# Mutating a nanobody against a cyanobacterial toxin

The target is a toxin from Cyanobacteriota, or possibly one domain of it.

Target sequence: MNHFRISKLAEKDLEDIWIYLGQQNEILADQKIAQIFDKFPMLAQFPNMGTKRDELQTGIRSFPVKPYIIFYIQDSASLEIVRIFHQSRDIESQFLNDDM

Starting nanobody, numbered sequentially along the chain: QVQLVESGGGLVQAGGSLRLSCAASGRIFSIYAMGWFRQAPGKEREFVAAIDGRRGSTYYADSVKGRFTISRDNAKNTVYLQMNSLKPEDTAVYYCAATNSGPDESDPESYDYWGQGTQVTVSS

Computed backbone of the complex, before any changes:
């Protein structure tokens, strides 16, 4: 059983990616979203495939689907997709609460 | 956030057919698994059918197999439930639900978004 869930923030990240790409080509936007989503079952089955990124958040791992990066945590019996960012973003600042 | 609106319910004679529709608002509809659940008065909500967003795999409760067919049209952001050979026991409020989680499509607690429901009444 490959159980995963997508956090509210990651769901918004996917919607934002679709909007950005879909402004030029909705078919390509759909294809990229599908490419990203299709990794989630594989990551749920093989959570150690991604790179440890404990410097960002304890227990977090990253997995690329260029030009995007999936950030996820294995929590007990399930995998949580935490964020999905474009590789060009200042990733570290996105995990620090800048409004602190 | 996804909003779901069911339609197509009504009164029908036993042996008849109805087609329910669930219109979804949202930009990434194709990643959601969609489900139909029902609840009769005095009973717990029960699973009816579900369809995977990516592969289109379908799942049915034993009580409806061979009579009900779930389908989806990703271009229209819509899920359908074709209900044939209806029985009085099918009388219930039918709810559409959506989840972006992995494959536990029959568990109502796995669904994040719910419609308001549509009444189906099957007279004997």
């Amino acid at each position: 059983m490959n159980h995963f869930r997508i956090s509210k923030l990651a769901e918004k990240d996917l919607e934002d990616i679709w909007i950005y790409l879909g402004q030029q080509n909705e078919i390509l936007a759909d294809q990229k979203i599908a490419q990203i989503f299709d990794k989630f079952p594989m990551l749920a089955q093989f959570p150690n495939m991604g790179t440890k990124r404990d410097e960002l958040q304890t227990g977090i791992r990253s997995f690329p689907v260029k030009p995007y990066i999936i950030f996820y945590i294995q929590d007990s019996a399930s995998l949580e997709i935490v964020r999905i960012f474009h590789q060009s973003r200042d990733i570290e600042s996105q995990f620090l609460n800048d409004d602190m | 956030q996804v909003q779901l609106v069911e339609s197509g319910g009504g009164l029908v004679q036993a042996g008849g057919s109805l087609r329910l529709s669930c219109a979804a608002s949202g930009r990434i509809f194709s990643i959601y698994a969609m489900g139909w659940f029902r609840q009769a008065p005095g009973k717990e909500r029960e699973f009816v059918a579900a369809i995977d967003g990516r592969r289109g795999s379908t799942y049915y409760a034993d009580s409806v197999k061979g009579r009900f067919t779930i389908s989806r049209d990703n271009a229209k952001n819509t899920v359908y439930l074709q209900m044939n050979s209806l029985k009085p026991e099918d009388t219930a409020v039918y709810y559409c639900a959506a989840t972006n989680s992995g494959p536990d499509e029959s568990d109502p607690e796995s669904y994040d978004y719910w419609g308001q429901g549509t009444q189906v009444t099957v007279s004997s």

All structures and effects on binding described here are computed predictions, and none has been measured.

## 1. S30L and G53A

S30L in CDR1 and G53A in CDR2 are together predicted to strengthen binding, and this variant becomes the incumbent. Neither original residue holds a steady contact with the toxin. Leu30 now lies against target Asp30, Ile33 and Ala34, while Ala53 meets target Phe37. Both mutations plausibly help by covering a largely nonpolar helical surface.

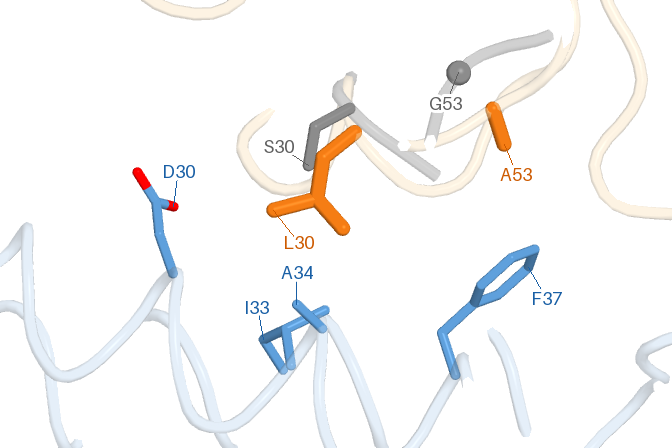
S30L and G53A beside target Asp30, Ile33, Ala34 and Phe37, with old side chains in gray, new ones in orange and target residues in blue. Dashes in these pictures mark polar contacts in a single prediction; the text goes by what most predictions agree on, which may be fewer bonds.

## 2. R55D, N100S and P103Y

With R55D in CDR2 and N100S and P103Y in CDR3, the variant scores far below the incumbent. In the incumbent, binder Asn100 touches target Ile6 and hydrogen-bonds to Glu11, whereas binder Arg55 and Pro103 contribute little direct contact. The variant cannot be placed reliably on the toxin, so contacts do not identify the cause.

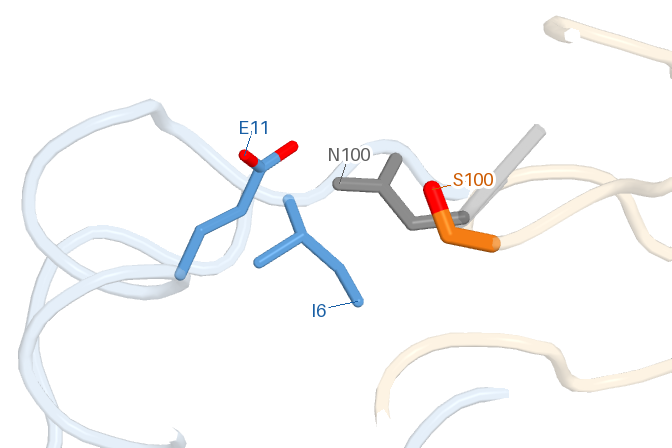
N100S with target Ile6 and Glu11.

## 3. A53V, N100W and G102L

Predicted affinity decreases sharply with A53V, N100W and G102L, and the variant is discarded. All three enlarge residues that already meet the toxin: Ala53 at target Phe37, Asn100 at Ile6 and Glu11, and Gly102 at the backbone of Phe4. Crowding is possible, but no dependable complex emerges to show it.

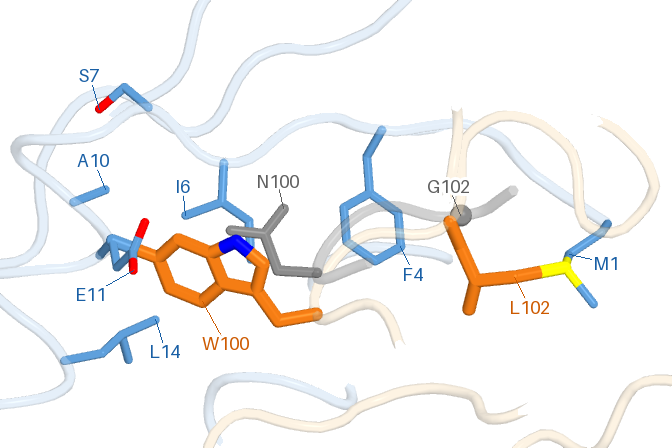
N100W and G102L among target Met1, Phe4, Ile6, Ser7, Ala10, Glu11 and Leu14.

## 4. S101A and G102N

The CDR3 pair S101A and G102N is predicted to be beneficial and is carried forward. Ala101 rests on target Arg5, which the serine only grazes. Asn102 keeps the glycine's main-chain hydrogen bond with target Phe4, and its side chain adds bonds to the backbone of Asn2 and Phe4. It also contacts target Met1 and His3. An amide suits the exposed backbone at a strand edge, which may explain the pair's gain.

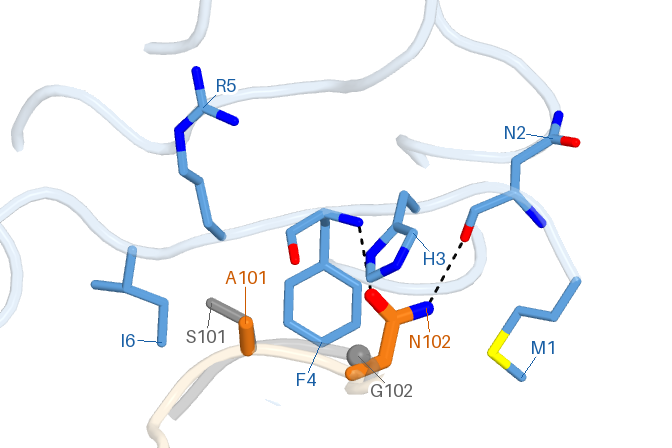
G102N and S101A along target residues Met1 to Ile6.

## 5. L30F, A101V and Y113R

The modelled interaction gets much weaker with L30F, A101V and Y113R, so the incumbent stands. Phe30 and Val101 touch the same target residues as their predecessors. Arg113, in CDR3, trades the tyrosine's hydrogen bonds to target Lys8 and Glu11 for a salt bridge with Glu11. Binder Gln1 and Tyr32 also lose contacts with that glutamate, suggesting that the new charge pair does not compensate for a disturbed polar network.

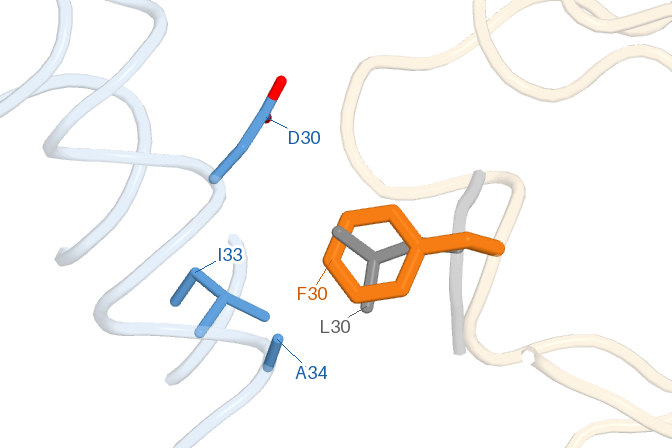
L30F against target Asp30, Ile33 and Ala34.

## 6. L30V and N102L

Combining L30V with N102L is predicted to weaken binding greatly, and neither is kept. The shorter Val30 reaches only target Ile33, giving up Asp30 and Ala34. Leu102 touches only target Met1, and all of the asparagine's hydrogen bonds disappear. Leucine resembles asparagine in size but has no polar group to offer the target backbone.

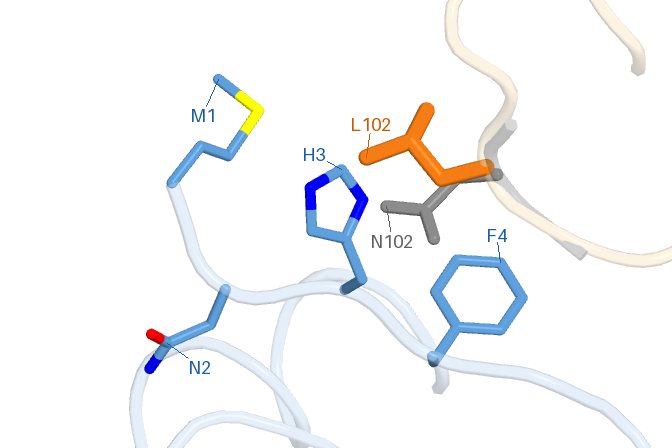
N102L beside target Met1, Asn2, His3 and Phe4.

## 7. I28Y, I31S and P103N

The variant carrying I28Y, I31S and P103N scores far below the incumbent. In the incumbent's CDR1, Ile28 sits among target Leu14, Glu15, Trp18 and Ile33, and Ile31 rests on Phe37, while binder Pro103 only brushes target His3. A bulkier residue at 28 and a small polar one at 31 could spoil this packing, although the variant's placement is too uncertain to tell.

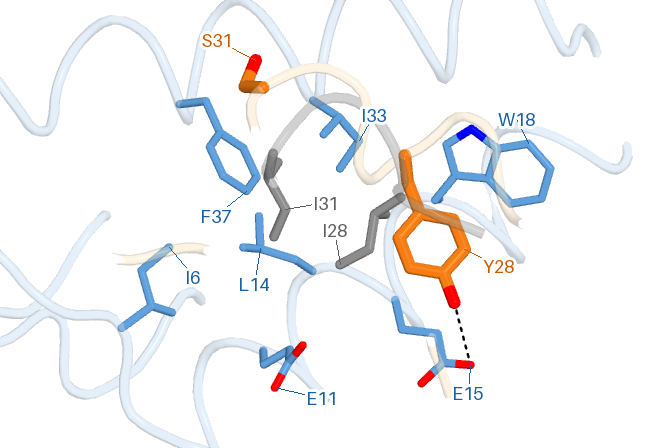
I28Y and I31S with target Ile6, Glu11, Leu14, Glu15, Trp18, Ile33 and Phe37.

## 8. S106T and E109S

S106T and E109S are predicted to be neutral, and the incumbent is retained. Neither CDR3 position engages the toxin consistently before or after mutation, which fits the lack of effect.

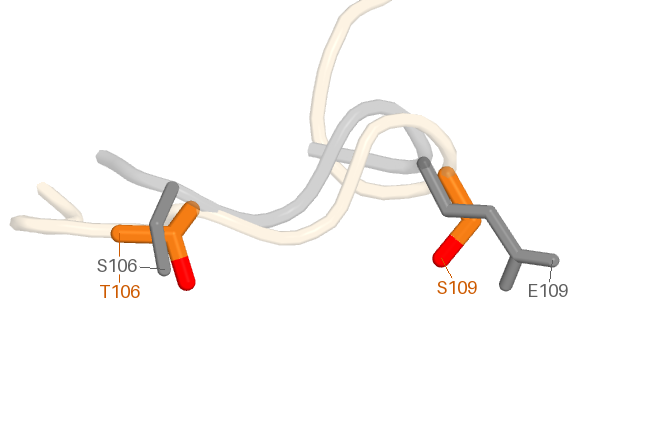
S106T and E109S, with no target residue near enough to be drawn.

## 9. R54S and P103Y

R54S with P103Y produces a large decrease in predicted affinity and is rejected. Arg54 in CDR2 lies across target Ala34 and Phe37 and forms a salt bridge with Asp38. Ser54 still touches Phe37 but offers Asp38 only an uncharged hydrogen bond, and Tyr103 finds no stable partner. Losing the arginine's charge and reach is a likely cause.

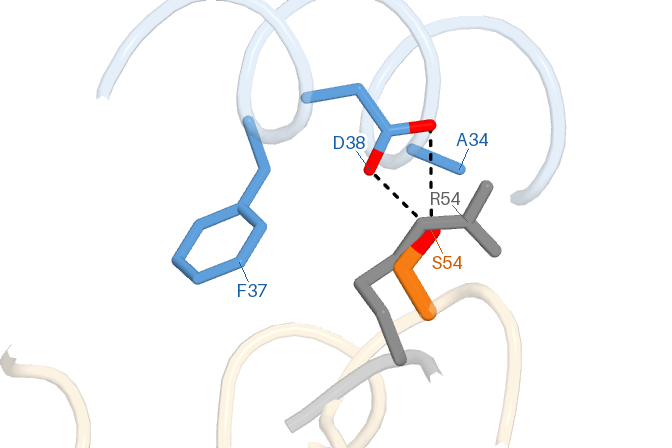
R54S near target Ala34, Phe37 and Asp38.

## 10. N100S, P103Y and E105L

Predicted affinity increases greatly with N100S, P103Y and E105L, making this variant the incumbent. Ser100 preserves the asparagine's hydrogen bonds to target Glu11 and the Ile6 backbone. Tyr103 settles against target His3, Phe4 and Ser78, where proline scarcely reaches His3. Leu105, like the glutamate, has no lasting contact.

CDR1 also gains nonpolar contacts, with Leu30 reaching target Phe37 and Ile31 reaching Ile6 and Leu14, although Leu30 leaves target Asp30 and hydrogen bonds to target His3 and Lys8 lapse. The smaller serine may let the binder seat more closely. N100S and P103Y also appear in variant 2, so their effect seems to depend on the accompanying residues.

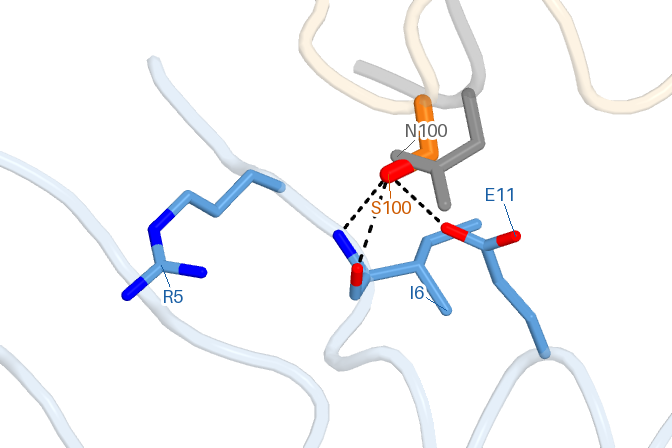
N100S with target Arg5, Ile6 and Glu11.

## 11. N102S and Y113F

N102S and Y113F together are predicted to be strongly deleterious and are dropped. Ser102 still hydrogen-bonds to target Phe4 but reaches neither Asn2 nor His3. Phe113, lacking the hydroxyl, loses the hydrogen bond to target Glu11 and the packing on Lys8. Both mutations look conservative, yet each removes a specific polar interaction.

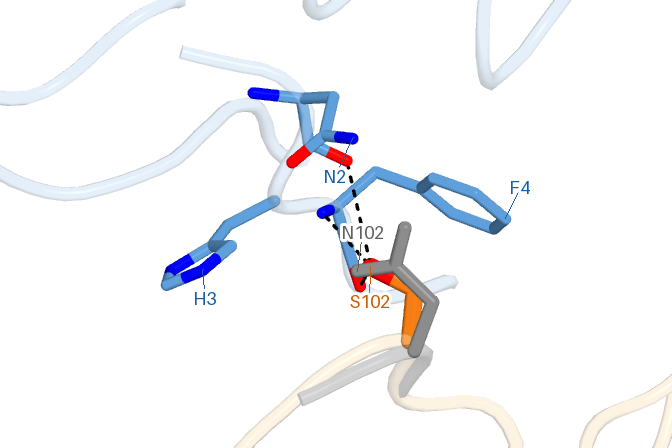
N102S beside target Asn2, His3 and Phe4.

## 12. S100N and Y103P

With the reversions S100N and Y103P, the modelled interaction gets weaker, and the incumbent stays. Asn100 makes the same contacts as serine, but Pro103 gives up the tyrosine's packing on target His3, Phe4 and Ser78. The CDR1 contacts gained in variant 10 also vanish. Because Leu105 remains, the comparison supports Ser100 and Tyr103 as a pair without separating them.

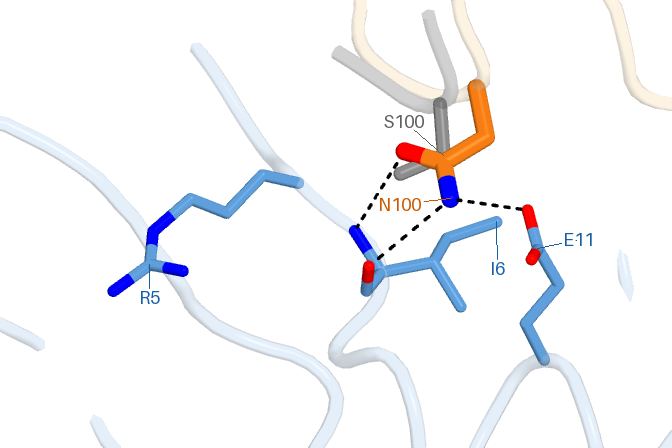
S100N with target Arg5, Ile6 and Glu11.

## 13. R54S, A101D and N102G

Together, R54S, A101D and N102G score far below the incumbent. Ser54 retains target Phe37 but loses Ala34 and the salt bridge to Asp38. Gly102 hardly meets target Phe4 and forms none of the asparagine's hydrogen bonds. Asp101 gains a hydrogen bond to target His3, apparently too little to offset losses in both loops.

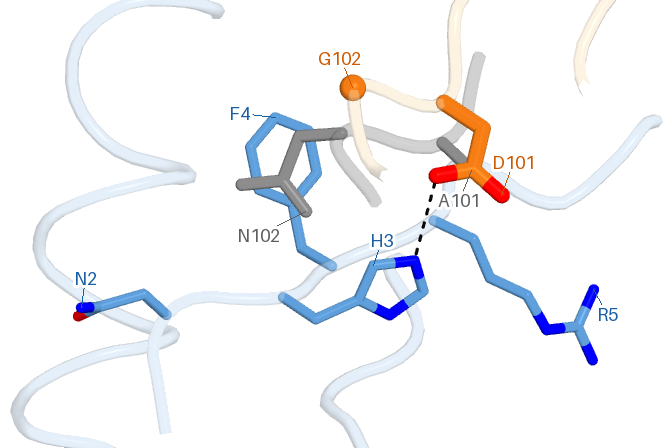
N102G and A101D along target Asn2, His3, Phe4 and Arg5.

## 14. R54K and Y113N

The combination of R54K and Y113N is predicted to weaken binding and is not adopted. Lys54 keeps the salt bridge to target Asp38 and the contact with Phe37, losing only Ala34. The short Asn113 just grazes target Lys8 and misses Glu11. The loss is milder than in the Ser54 variants, consistent with a role for positive charge, though the accompanying mutations differ.

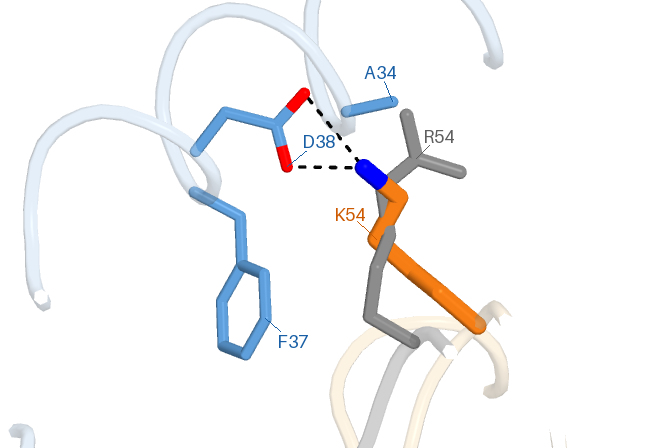
R54K near target Ala34, Phe37 and Asp38.

## 15. R54S and N102G

Predicted affinity decreases steeply with R54S and N102G, leaving the incumbent in place. Ser54 again misses target Asp38, and Gly102 keeps only the main-chain bond with target Phe4. Binder Ile31 also loses target Ile6 and Leu14. The loss seen in variant 13 therefore does not require A101D.

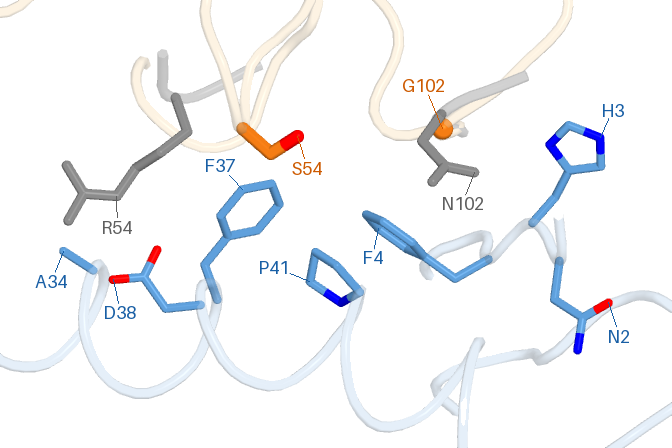
N102G and R54S with target Asn2, His3, Phe4, Ala34, Phe37, Asp38 and Pro41.

## 16. R54T and Y103K

R54T with Y103K makes the modelled interaction far weaker, and both are set aside. Thr54 contacts target Phe4, Phe37 and Pro41 but has no salt bridge to Asp38. Lys103 makes only marginal contact with target His3, its flexible chain apparently a poor substitute for the aromatic ring. Binder Ile31 and Ser100 also lose contacts with target Ile6, suggesting a shift in seating.

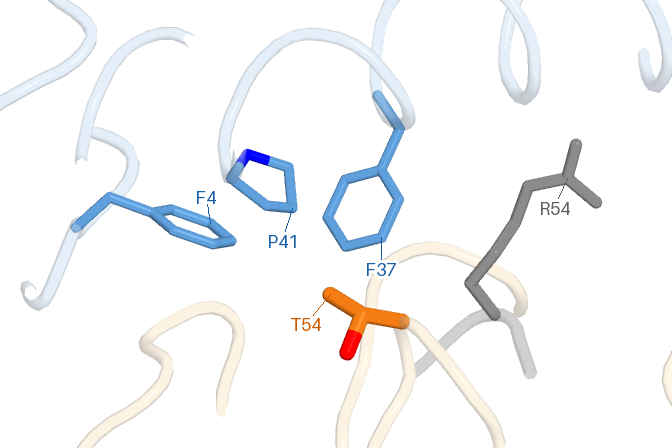
R54T near target Phe4, Phe37 and Pro41, with the old binder laid onto the new pose.

## 17. L30Y and A101H

The pair L30Y and A101H is predicted to be deleterious, so the incumbent is unchanged. Tyr30 hydrogen-bonds to target Asp30 and keeps Ile33, but abandons Ala34 and Phe37. His101 lies on target Arg5, while binder Ile31 loses target Ile6 and Leu14. The new hydrogen bond may be worth less than the forfeited nonpolar packing.

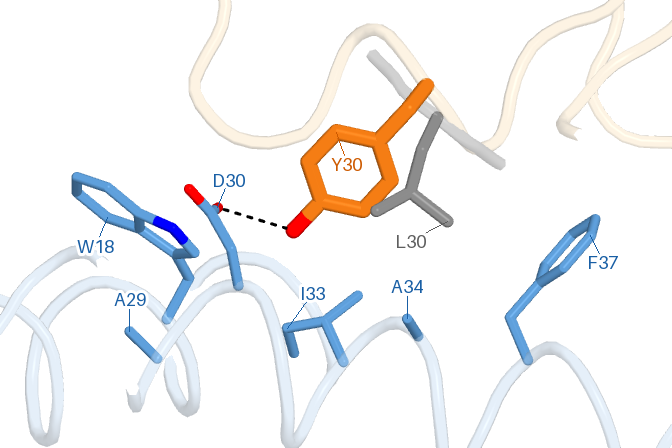
L30Y with target Trp18, Ala29, Asp30, Ile33, Ala34 and Phe37.

## 18. L30M, Y32F and N102T

L30M, Y32F and N102T yield a variant that scores far below the incumbent. Met30 touches target Asp30 in place of Phe37. Phe32, in CDR1, still rests on target Glu11 but cannot hydrogen-bond to it. Thr102, like serine, holds target Phe4 while missing Asn2 and His3. Any of these losses could contribute.

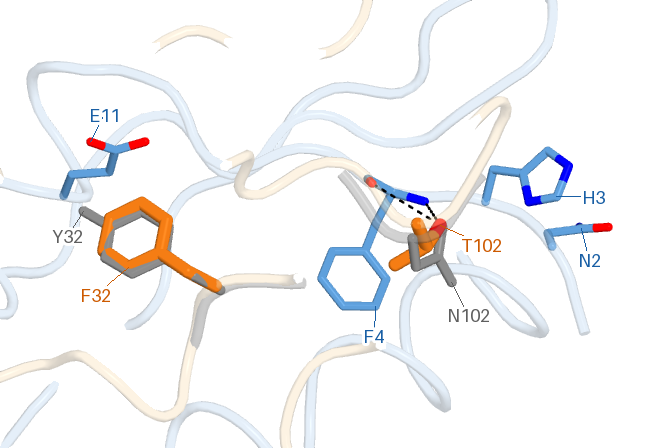
N102T and Y32F with target Asn2, His3, Phe4 and Glu11.

## Final design and what the target favors

Variant 10 is the best overall, carrying S30L, G53A, N100S, S101A, G102N, P103Y and E105L. It scores far above the starting nanobody, and its interface is predicted with confidence.

Final sequence: QVQLVESGGGLVQAGGSLRLSCAASGRIFLIYAMGWFRQAPGKEREFVAAIDARRGSTYYADSVKGRFTISRDNAKNTVYLQMNSLKPEDTAVYYCAATSANYDLSDPESYDYWGQGTQVTVSS

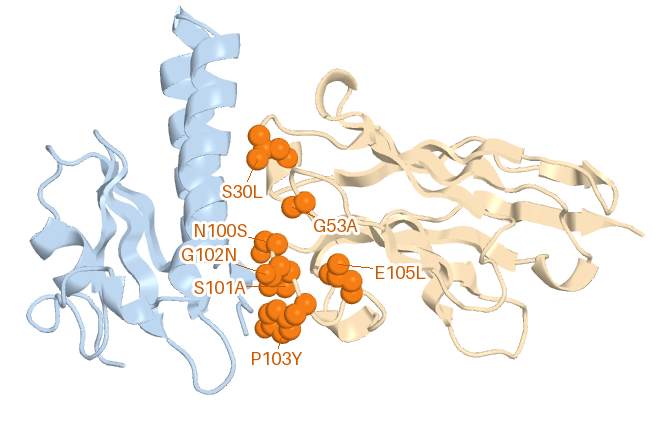
The final complex, with the target in pale blue, the binder in pale orange and side chains that differ from the start as orange spheres.

The predictions favor aliphatic side chains over the toxin's nonpolar patch of Ile6, Leu14, Trp18, Ile33, Ala34 and Phe37, supplied by binder Ile28, Leu30, Ile31 and Ala53. Beside this patch, target Asp38 appears to want a long, positively charged partner, binder Arg54. Target Glu11 is best served by the hydroxyls of binder Tyr32, Ser100 and Tyr113. Along the toxin's N-terminal segment, the predictions favor a small residue at binder position 101, an asparagine at 102 to bond with the backbone, and a tyrosine at 103 against target His3, Phe4 and Ser78.

The predictions disfavor variants that remove the charge at binder position 54, the amide at 102 or the hydroxyl at 32 or 113, or that replace Leu30 with a shorter, aromatic or methionine side chain. The changes at binder positions 106 and 109 make little difference. Every variant combines mutations, so these preferences for individual residues remain inferences.